Substitutions in a minibinder against a DUF4440 domain protein

The target is a DUF4440 domain-containing protein from Actinomycetes.

Target sequence: MPDRHSDEQHILSLEDLRYEAVLSSDFDAFAELCHEELVYAHSNGERDDLRGYVDKCRQGVYVYHRIDHPVDQVKILGDIALVLGEMQAELTIRGTRTELDNSALAVWIRVGTSWKLLAYQPTPKPVKAALGQRGPTASAGSTP

Starting minibinder sequence: PSEAEEQIEMLIQMLMRLLKALAKASSHASDEDFDFFFGHDHGHGDHGSAAEALEEIRKIIRRILRMLFPLLYEARLQQ

Co-folded model of the target and the binder:
């Protein structure tokens, strides 16, 4: 039986792999790491399924130039793994260069002999929370 | 843990370390820092080609790793 420490190391490697795949534009590798029921959320509140996200990446809607993804914690609960961490990125969205500074939750599920990415939910930190949380950004007082 | 399980896990760890090293080298191959880091005695026009070659090698390593993780799990279950 795999133990929790071995599963945590496995999940950490898979997190590295999924981000490294999108940075390299290796979307076949990314898709193979994902569950077919993937929910991929974006910090603007939109959600894509696996096909939608991958199609957008292949079409150049999202082009990642740098991703830093430190992991704060991995929780293994049977066949479910929760990854709590950060996602800090420089990317081009529909031709416009921008930066992300998100906290992130990733959910992995064991399917047979594999772990598959089932869900990803970023949450923008207050400096980038323009979509619906204007009050906290007033206390930051920063310009662009 | 079986001998096969331990060997597969070791290979995964080695390939993950290699992949990270190649990612760093690939980042340097795509900009001016590559020349500074590796020197200038190699052909001037090959930086894009070197970066592309490193990316293809990384793709192969990612494929191998995706094959190894299920094998590691199966080896653990057969204990």
């Amino acid at each position: 039986m795999p133990d929790r420490h071995s599963d945590e190391q496995h999940i950490l490697s898979l997190e590295d792999l999924r981000y490294e795949a999108v940075l390299s534009s290796d979307f076949d590798a990314f898709a193979e790491l994902c569950h077919e029921e993937l929910v991929y959320a974006h910090s603007n509140g939109e959600r894509d399924d696996l096909r939608g996200y991958v199609d957008k990446c292949r079409q150049g809607v999202y082009v990642y130039h740098r991703i830093d993804h430190p992991v704060d914690q991995v929780k293994i609960l049977g066949d479910i793994a929760l990854v709590l961490g950060e996602m800090q990125a420089e990317l081009t969205i529909r031709g416009t260069r921008t930066e992300l500074d998100n906290s992130a939750l990733a959910v992995w599920i064991r399917v047979g002999t594999s772990w598959k990415l089932l869900a990803y939910q970023p949450t923008p930190k207050p400096v980038k929370a323009a979509l619906g949380q204007r009050g906290p950004t007033a206390s930051a007082g920063s310009t662009p | 843990p079986s001998e096969a399980e331990e060997q597969i896990e070791m290979l995964i760890q080695m390939l993950m370390r290699l992949l990270k090293a190649l990612a760093k080298a690939s980042s340097h191959a795509s900009d001016e820092d590559f020349d500074f880091f590796f020197g200038h005695d190699h052909g001037h026009g090959d930086h894009g080609s070197a970066a592309e070659a490193l990316e293809e090698i990384r793709k192969i390593i990612r494929r191998i790793l995706r094959m190894l993780f299920p094998l590691l799990y199966e080896a653990r279950l057969q204990q």

Every structure here is computed and every binding outcome is a prediction from a modeled interface, not a measurement.

1. Which direction does predicted binding move with K20P/A23S/R58E? Downward, and the variant has no reliable docked position. In the starting design, binder Lys20 in helix 1 forms a salt bridge with target Asp16, and binder Ala23 grazes target Glu20. Binder Arg58, in helix 3, pairs with that glutamate and hydrogen bonds to target Ser24. Proline tends to disrupt helices, and Glu58 would face a like charge, so either could contribute. The starting sequence remains the working design.

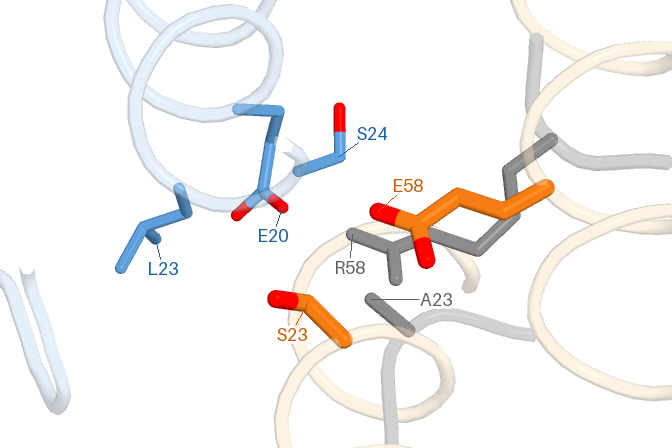
Binder substitutions R58E and A23S are shown with target Glu20, Leu23 and Ser24, with old side chains in gray, new ones in orange and target residues in blue. These views use one predicted model apiece and draw its polar contacts as dashes; the text follows the consensus of the predictions, so the two can differ.

2. What happens to predicted binding if we go with S26Y/F69W? It gets weaker, and the model cannot place the binder with confidence. Binder Ser26 in helix 1 has no consistent contact to lose, while binder Phe69 in helix 3 rests against target His10, Ser13 and Leu14. Both replacements add bulk, but this trial cannot say which matters. The pair is dropped.

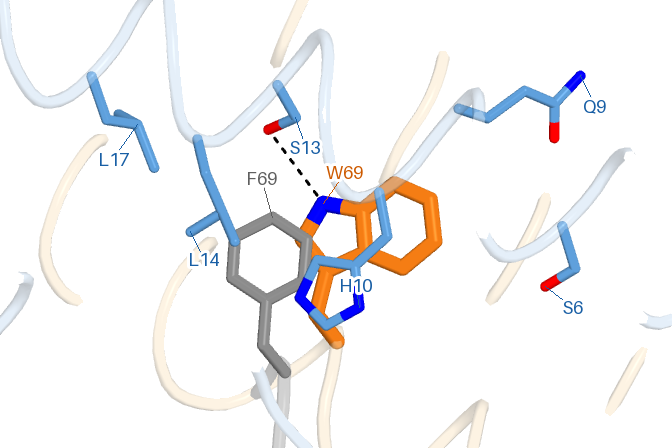
Binder substitution F69W is shown with target residues including Gln9, His10, Ser13 and Leu14.

3. Does L19E/K20R/K59P do anything to predicted binding at all? Yes, it weakens it, leaving no dependable model of the complex. Binder Leu19 in helix 1 lies against target Glu20, so a glutamate there could be repelled. Binder Arg20 preserves the charge that pairs with target Asp16. Binder Lys59, which touches target Asp26, becomes a proline that may distort helix 3. These possible effects cannot be separated, and none of the substitutions is kept.

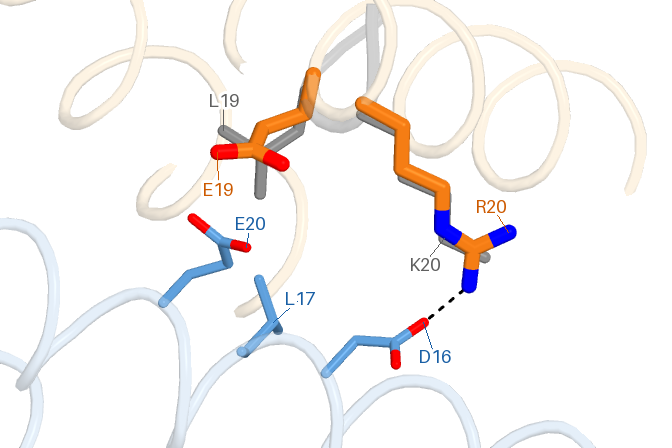
Binder substitutions L19E and K20R are shown with target Asp16, Leu17 and Glu20.

4. Is the L65A/P70M/R76I variant predicted to bind less well than the working design? Yes, less well, and its placement is uncertain. Along binder helix 3, Leu65 meets target Leu17, Pro70 meets target Thr113, and Arg76 touches target Pro2 while hydrogen bonding to target Ser6. Alanine offers less hydrophobic surface than leucine, and isoleucine cannot make a side-chain hydrogen bond. Either is a plausible cost, and the working design stays as it is.

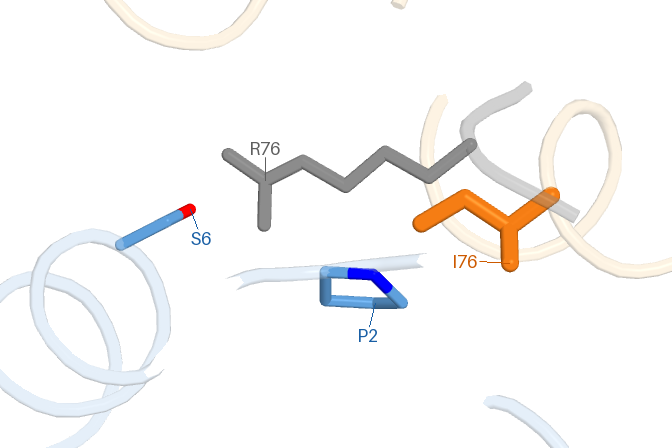
Binder substitution R76I is shown with target Pro2 and Ser6, with the variant laid onto the earlier design's pose.

5. Which direction does predicted binding move with L19F? Downward, again without a trustworthy docking arrangement. This substitution stands alone, so the loss belongs to binder position 19. Leucine there sits against target Glu20, and a larger, rigid ring may be harder to accommodate even though it is also hydrophobic. The leucine stays.

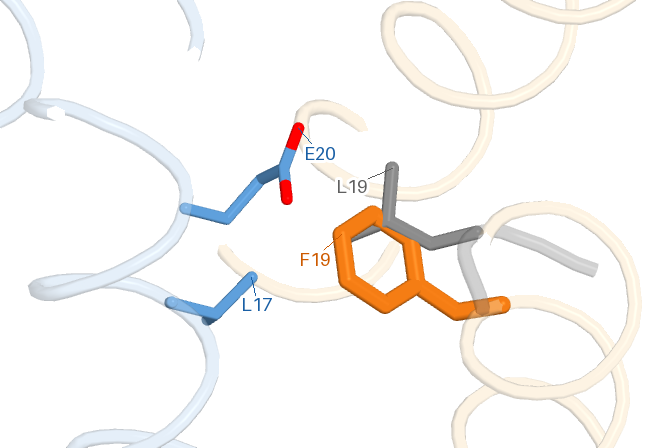
Binder substitution L19F is shown with target Leu17 and Glu20.

6. What happens to predicted binding if we go with S26Y alone? It gets weaker, and no convincing complex emerges. Binder Ser26 makes no regular contact with the target, so the contacts do not explain the loss. The serine is retained. Since tyrosine is costly by itself, trial 2 cannot be read as evidence against tryptophan at binder position 69.

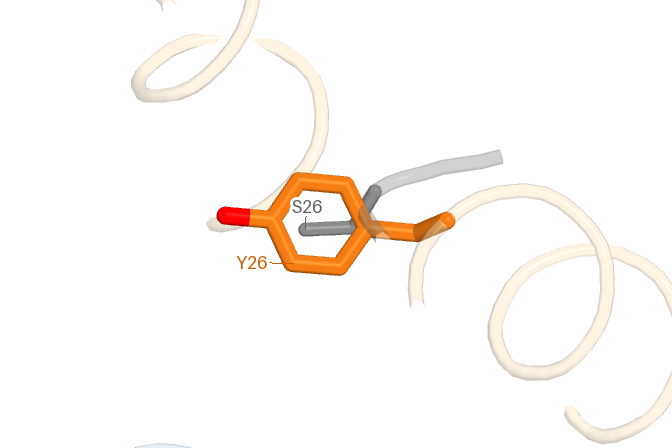
Binder substitution S26Y is shown with the variant laid onto the earlier design's pose, and no target residue is close enough to be drawn.

7. Does E55R/L65I/F69W do anything to predicted binding at all? Yes, it strengthens it, and this becomes the working design. All three substitutions lie in binder helix 3. Arg55 rests against target Ser24, where glutamate made a hydrogen bond, and Ile65 keeps leucine's contact with target Leu17. Trp69 retains target His10 and Ser13, trades Leu14 for Gln9, and hydrogen bonds to Ser13. Its ring NH offers a donor that phenylalanine lacks, which may help, though no substitution can take sole credit. The gain comes despite a few lost contacts elsewhere and binder Arg66 approaching the similarly charged target Lys116.

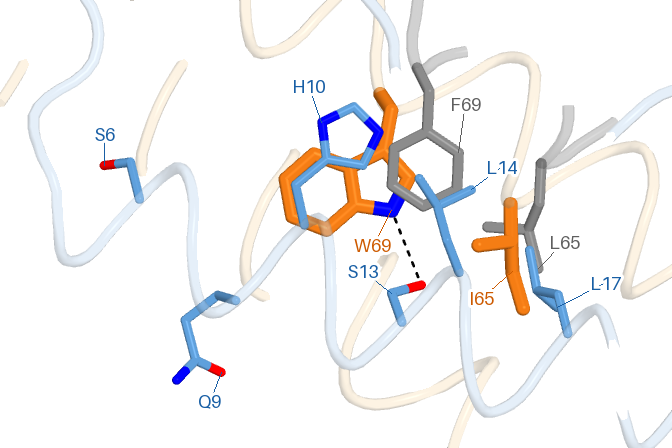
Binder substitutions F69W and L65I are shown with target residues including Gln9, His10, Ser13 and Leu17.

8. Is the P70E variant predicted to bind less well than the working design? No, it is expected to bind better, so Glu70 is carried forward. Binder Pro70 only brushes Thr113 in a target loop, whereas glutamate settles against it. Binder Glu74 also reaches that threonine, and binder Arg66 gains contact with target Leu17. Removing the proline may let helix 3 sit more regularly, so the benefit could come from the backbone as well as the new side chain.

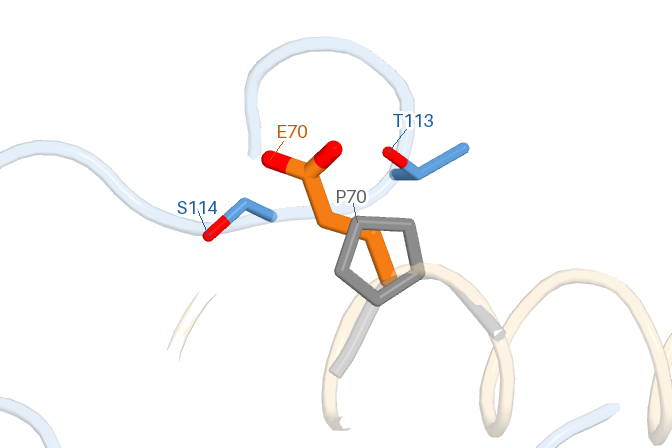
Binder substitution P70E is shown with target Thr113 and Ser114.

9. Which direction does predicted binding move with L19I/R62L? Sharply downward, with no reliable placement of the binder. Binder Arg62, in helix 3, forms salt bridges with target Glu20 and Asp26, hydrogen bonds to Ser24 and lies against Leu17 and Ala21. Leucine can supply none of those polar interactions, making it the likelier cause. However, Ile19 also changes the shape of the binder side chain beside target Glu20 and may share the cost. Both are discarded.

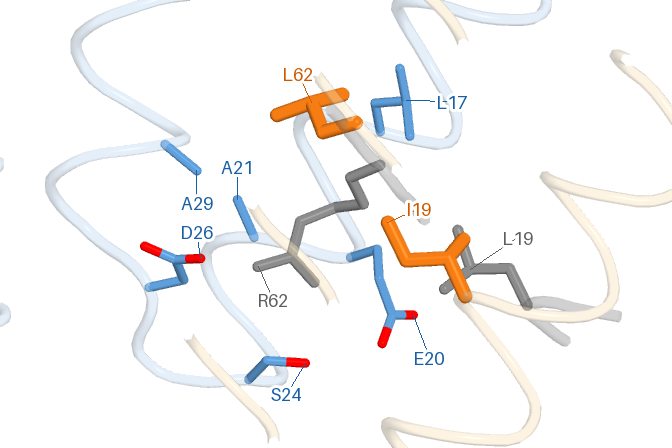
Binder substitutions R62L and L19I are shown with target residues including Leu17, Glu20, Ser24 and Asp26.

10. What happens to predicted binding if we go with Q13G/E56A/Y73R? Nothing really; it is roughly unchanged, and the working design stands. Binder Gly13 gives up glutamine's faint contact with target Gln9, and binder position 56 has no lasting contact before or after. In helix 3, binder Arg73 keeps tyrosine's contacts with target Pro2 and Thr113. It adds a salt bridge to target Asp7 but also comes near target Arg110, so attraction and repulsion may offset each other.

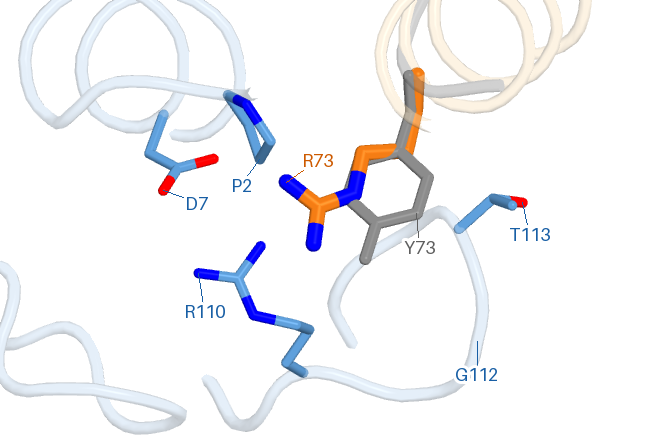
Binder substitution Y73R is shown with target residues including Pro2, Asp7, Arg110 and Thr113.

11. Does E3R/R76K do anything to predicted binding at all? Yes, it strengthens it, and both substitutions join the working design. Binder position 3, in helix 1, has no sustained target contact with either residue. Near the end of helix 3, binder Lys76 gives up arginine's hydrogen bond to target Ser6 but lies against both Ser6 and Pro2, while binder Glu74 loses touch with target Thr113. Lysine may fit this edge better, or the more positive overall charge may help. The contacts do not settle it.

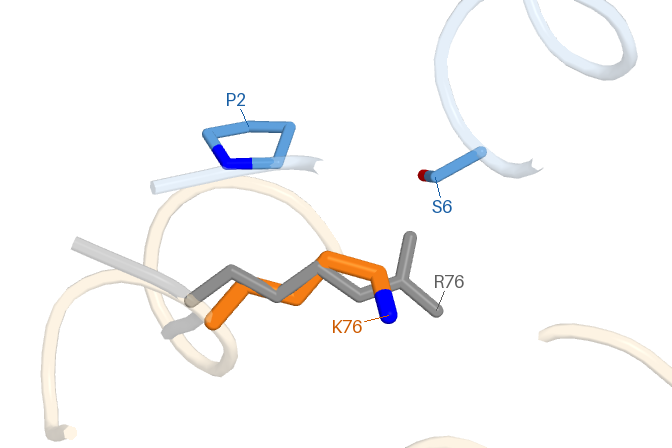
Binder substitution R76K is shown with target Pro2 and Ser6.

12. Is the W69L/K76L variant predicted to bind less well than the working design? Yes, much less well, so it is set aside. Binder Leu69 still touches target His10 and Ser13 but loses tryptophan's reach to Gln9 and its hydrogen bond to Ser13. Binder Leu76 keeps target Pro2 and loses Ser6. New contacts, including a hydrogen bond from binder Tyr73 to target Asp7, do not compensate. This fairly polar target helix seems to suit larger side chains with polar groups, though the cost cannot be divided between the two positions.

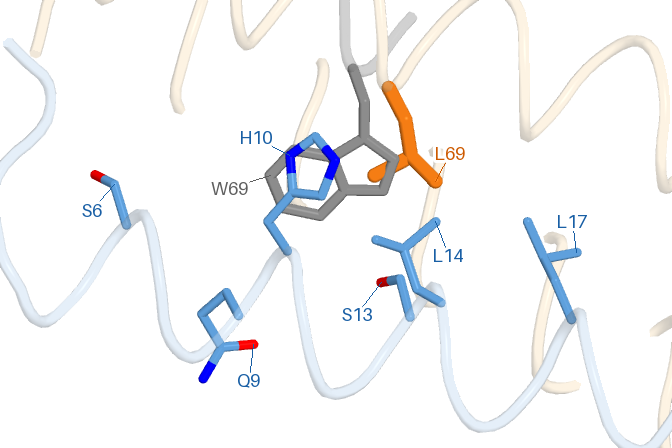
Binder substitution W69L is shown with target residues including Gln9, His10 and Ser13.

13. Which direction does predicted binding move with A51L/K59S/A75L? Upward, making this the new working design. All three positions are in binder helix 3, but 51 and 75 have no regular target contact as either alanine or leucine. Binder Lys59 only skims target Asp26, whereas Ser59 hydrogen bonds to it. Binder Glu70 also gains a hydrogen bond to target Thr113 and contacts with Thr113 and Ser114. A short, well-placed hydroxyl may serve better than a flexible lysine, although the leucines could be helping indirectly.

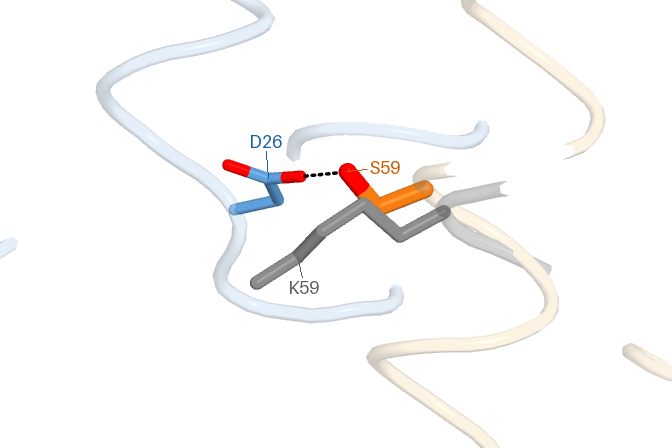
Binder substitution K59S is shown with target Asp26.

14. What happens to predicted binding if we go with E6R/R58M? It gets weaker, and neither substitution is kept. Binder position 6, in helix 1, has no stable contact either way. Binder Met58 loses arginine's salt bridge to target Glu20 and scarcely reaches Ser24. Binder Arg62 also loses its salt bridge to target Glu20, gaining a hydrogen bond to that residue's backbone, and binder Arg55 leaves target Ser24. The loss of charge pairing around the target glutamate is a likely explanation.

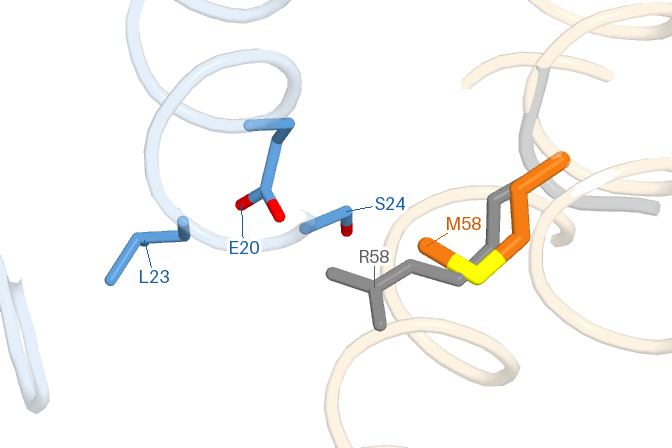
Binder substitution R58M is shown with target Glu20, Leu23 and Ser24.

15. Does S26Y/L71R do anything to predicted binding at all? Yes, it weakens it greatly, and the working design is unchanged. Neither binder position has a consistent target contact before or after, so the interface contacts offer no explanation. Tyr26 was already unfavorable alone in an earlier design. Replacing the hydrophobic Leu71 in helix 3 with a charged residue might also disturb the binder's own packing, but that is conjecture.

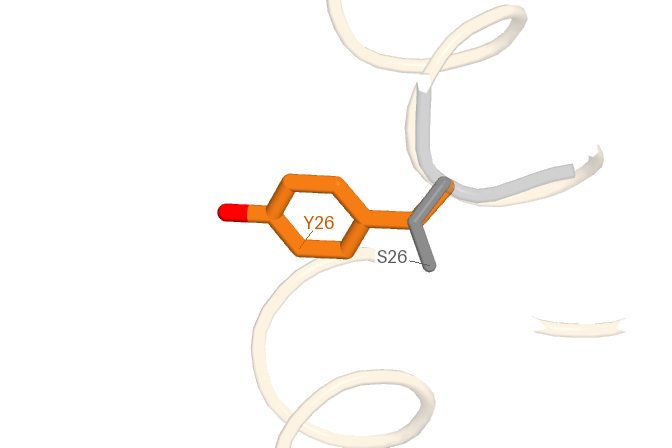
Binder substitution S26Y is shown with no target residue close enough to be drawn.

16. Is the L19F/S26Y variant predicted to bind less well than the working design? Yes, less well, so it is not adopted. Binder Phe19 keeps the contact with target Glu20 and adds Leu17, while binder Tyr26 finds no steady partner. Binder Arg58 now hydrogen bonds to target Ser24, but both it and binder Arg55 stop packing there, and binder Ser59 loses its bond to target Asp26. The added bulk may shift the neighboring helix. Each substitution was also unfavorable alone in the starting design.

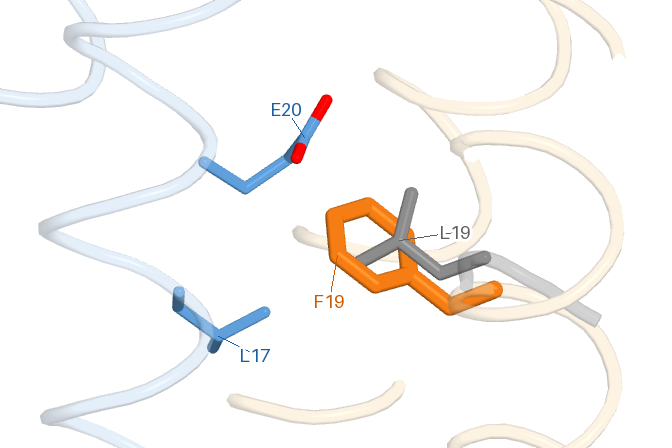
Binder substitution L19F is shown with target Leu17 and Glu20.

17. Which direction does predicted binding move with R58M alone? Downward, so Arg58 stays. As in trial 14, the binder's methionine loses the salt bridge to target Glu20 and only grazes Ser24, from which binder Arg55 also withdraws. This shows that the substitution is costly without E6R. Methionine is long and flexible like arginine but uncharged, which suggests that length alone is not enough here.

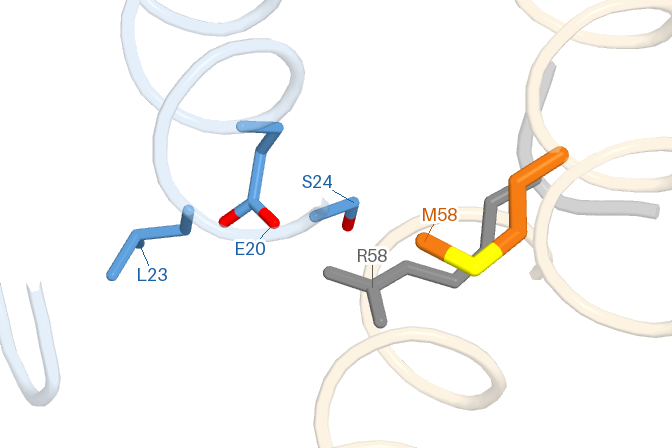
Binder substitution R58M is shown with target Glu20, Leu23 and Ser24.

18. What happens to predicted binding if we go with S26Y/R58M/E74A? It gets weaker, and the variant is dropped. Binder Tyr26 does reach target Ser24 this time, but binder Met58 makes only glancing contact with target Glu20 and Ser24, with no salt bridge. In helix 3, binder Ala74 loses glutamate's contact with target Thr113. Because R58M alone already lowers predicted binding, the trial says little about position 74.

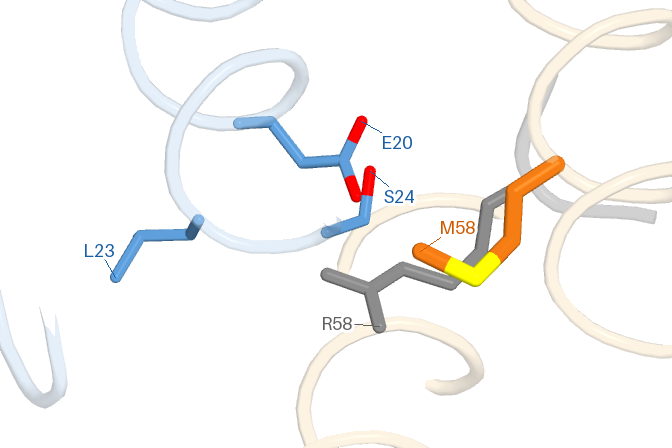
Binder substitution R58M is shown with target Glu20, Leu23 and Ser24.

19. Does R58E do anything to predicted binding at all? Yes, it weakens it severely, and it is not kept. Binder Glu58 hydrogen bonds to target Ser24 but cannot replace arginine's salt bridge with target Glu20. Binder Arg62 loses its bridge to that glutamate too, and binder Leu19 loses contact with it. The order at position 58, arginine above methionine above glutamate, is what one would expect for a positive, a neutral and a negative side chain facing an acidic residue.

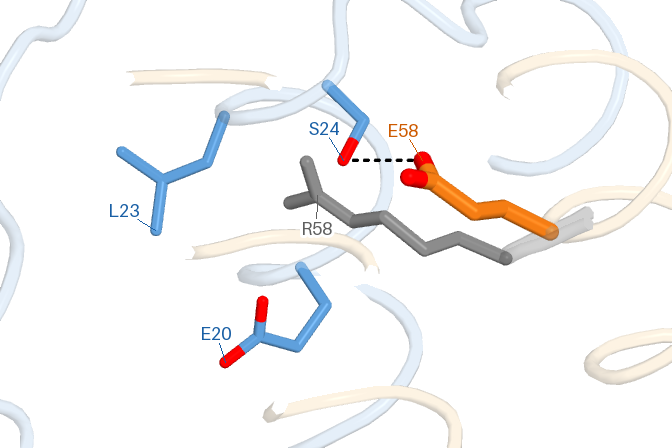
Binder substitution R58E is shown with target Glu20, Leu23 and Ser24.

The best design overall is the one from trial 13, carrying E3R/A51L/E55R/K59S/L65I/F69W/P70E/A75L/R76K. It is predicted to bind far better than the starting design, and its interface is modeled with confidence.

Final minibinder sequence: PSRAEEQIEMLIQMLMRLLKALAKASSHASDEDFDFFFGHDHGHGDHGSALEALREIRSIIRRIIRMLWELLYELKLQQ

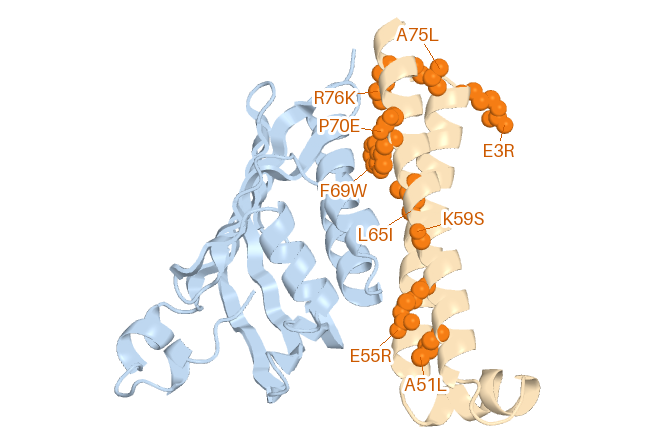
The whole final complex is shown with the target in pale blue, the binder in pale orange and the side chains that differ from the start as orange spheres.

The predictions favor a binder whose helix 3 carries most of the interface and presents positive charge to target Glu20 and Asp26. Binder Arg58 has the most direct support, and binder Arg62, which bridges both acids, appears central as well. Around them, the favored design places Arg55 against target Ser24 and the small hydrogen-bonding Ser59 against target Asp26. Binder Arg66 pairs with target Glu32.

Target Leu17 is met by hydrophobic side chains at binder Met16 and Ile65, with binder Leu19 next door on target Glu20. Farther along, the models favor a large ring that can hydrogen bond, binder Trp69, over target Gln9, His10 and Ser13. They prefer glutamate to proline at binder position 70, beside target Thr113. Binder Tyr73, Lys76 and Leu77 cover the target's N-terminal end around Pro2. Apart from Glu70, the adopted substitutions arrived in groups, so their individual value is less certain.

The predictions disfavor methionine and especially glutamate at binder position 58, phenylalanine at 19 and tyrosine at 26. With less certainty, they also argue against new prolines within the helices, arginine at 71, and leucine in place of the hydrogen-bonding or charged side chains at 62, 69 and 76.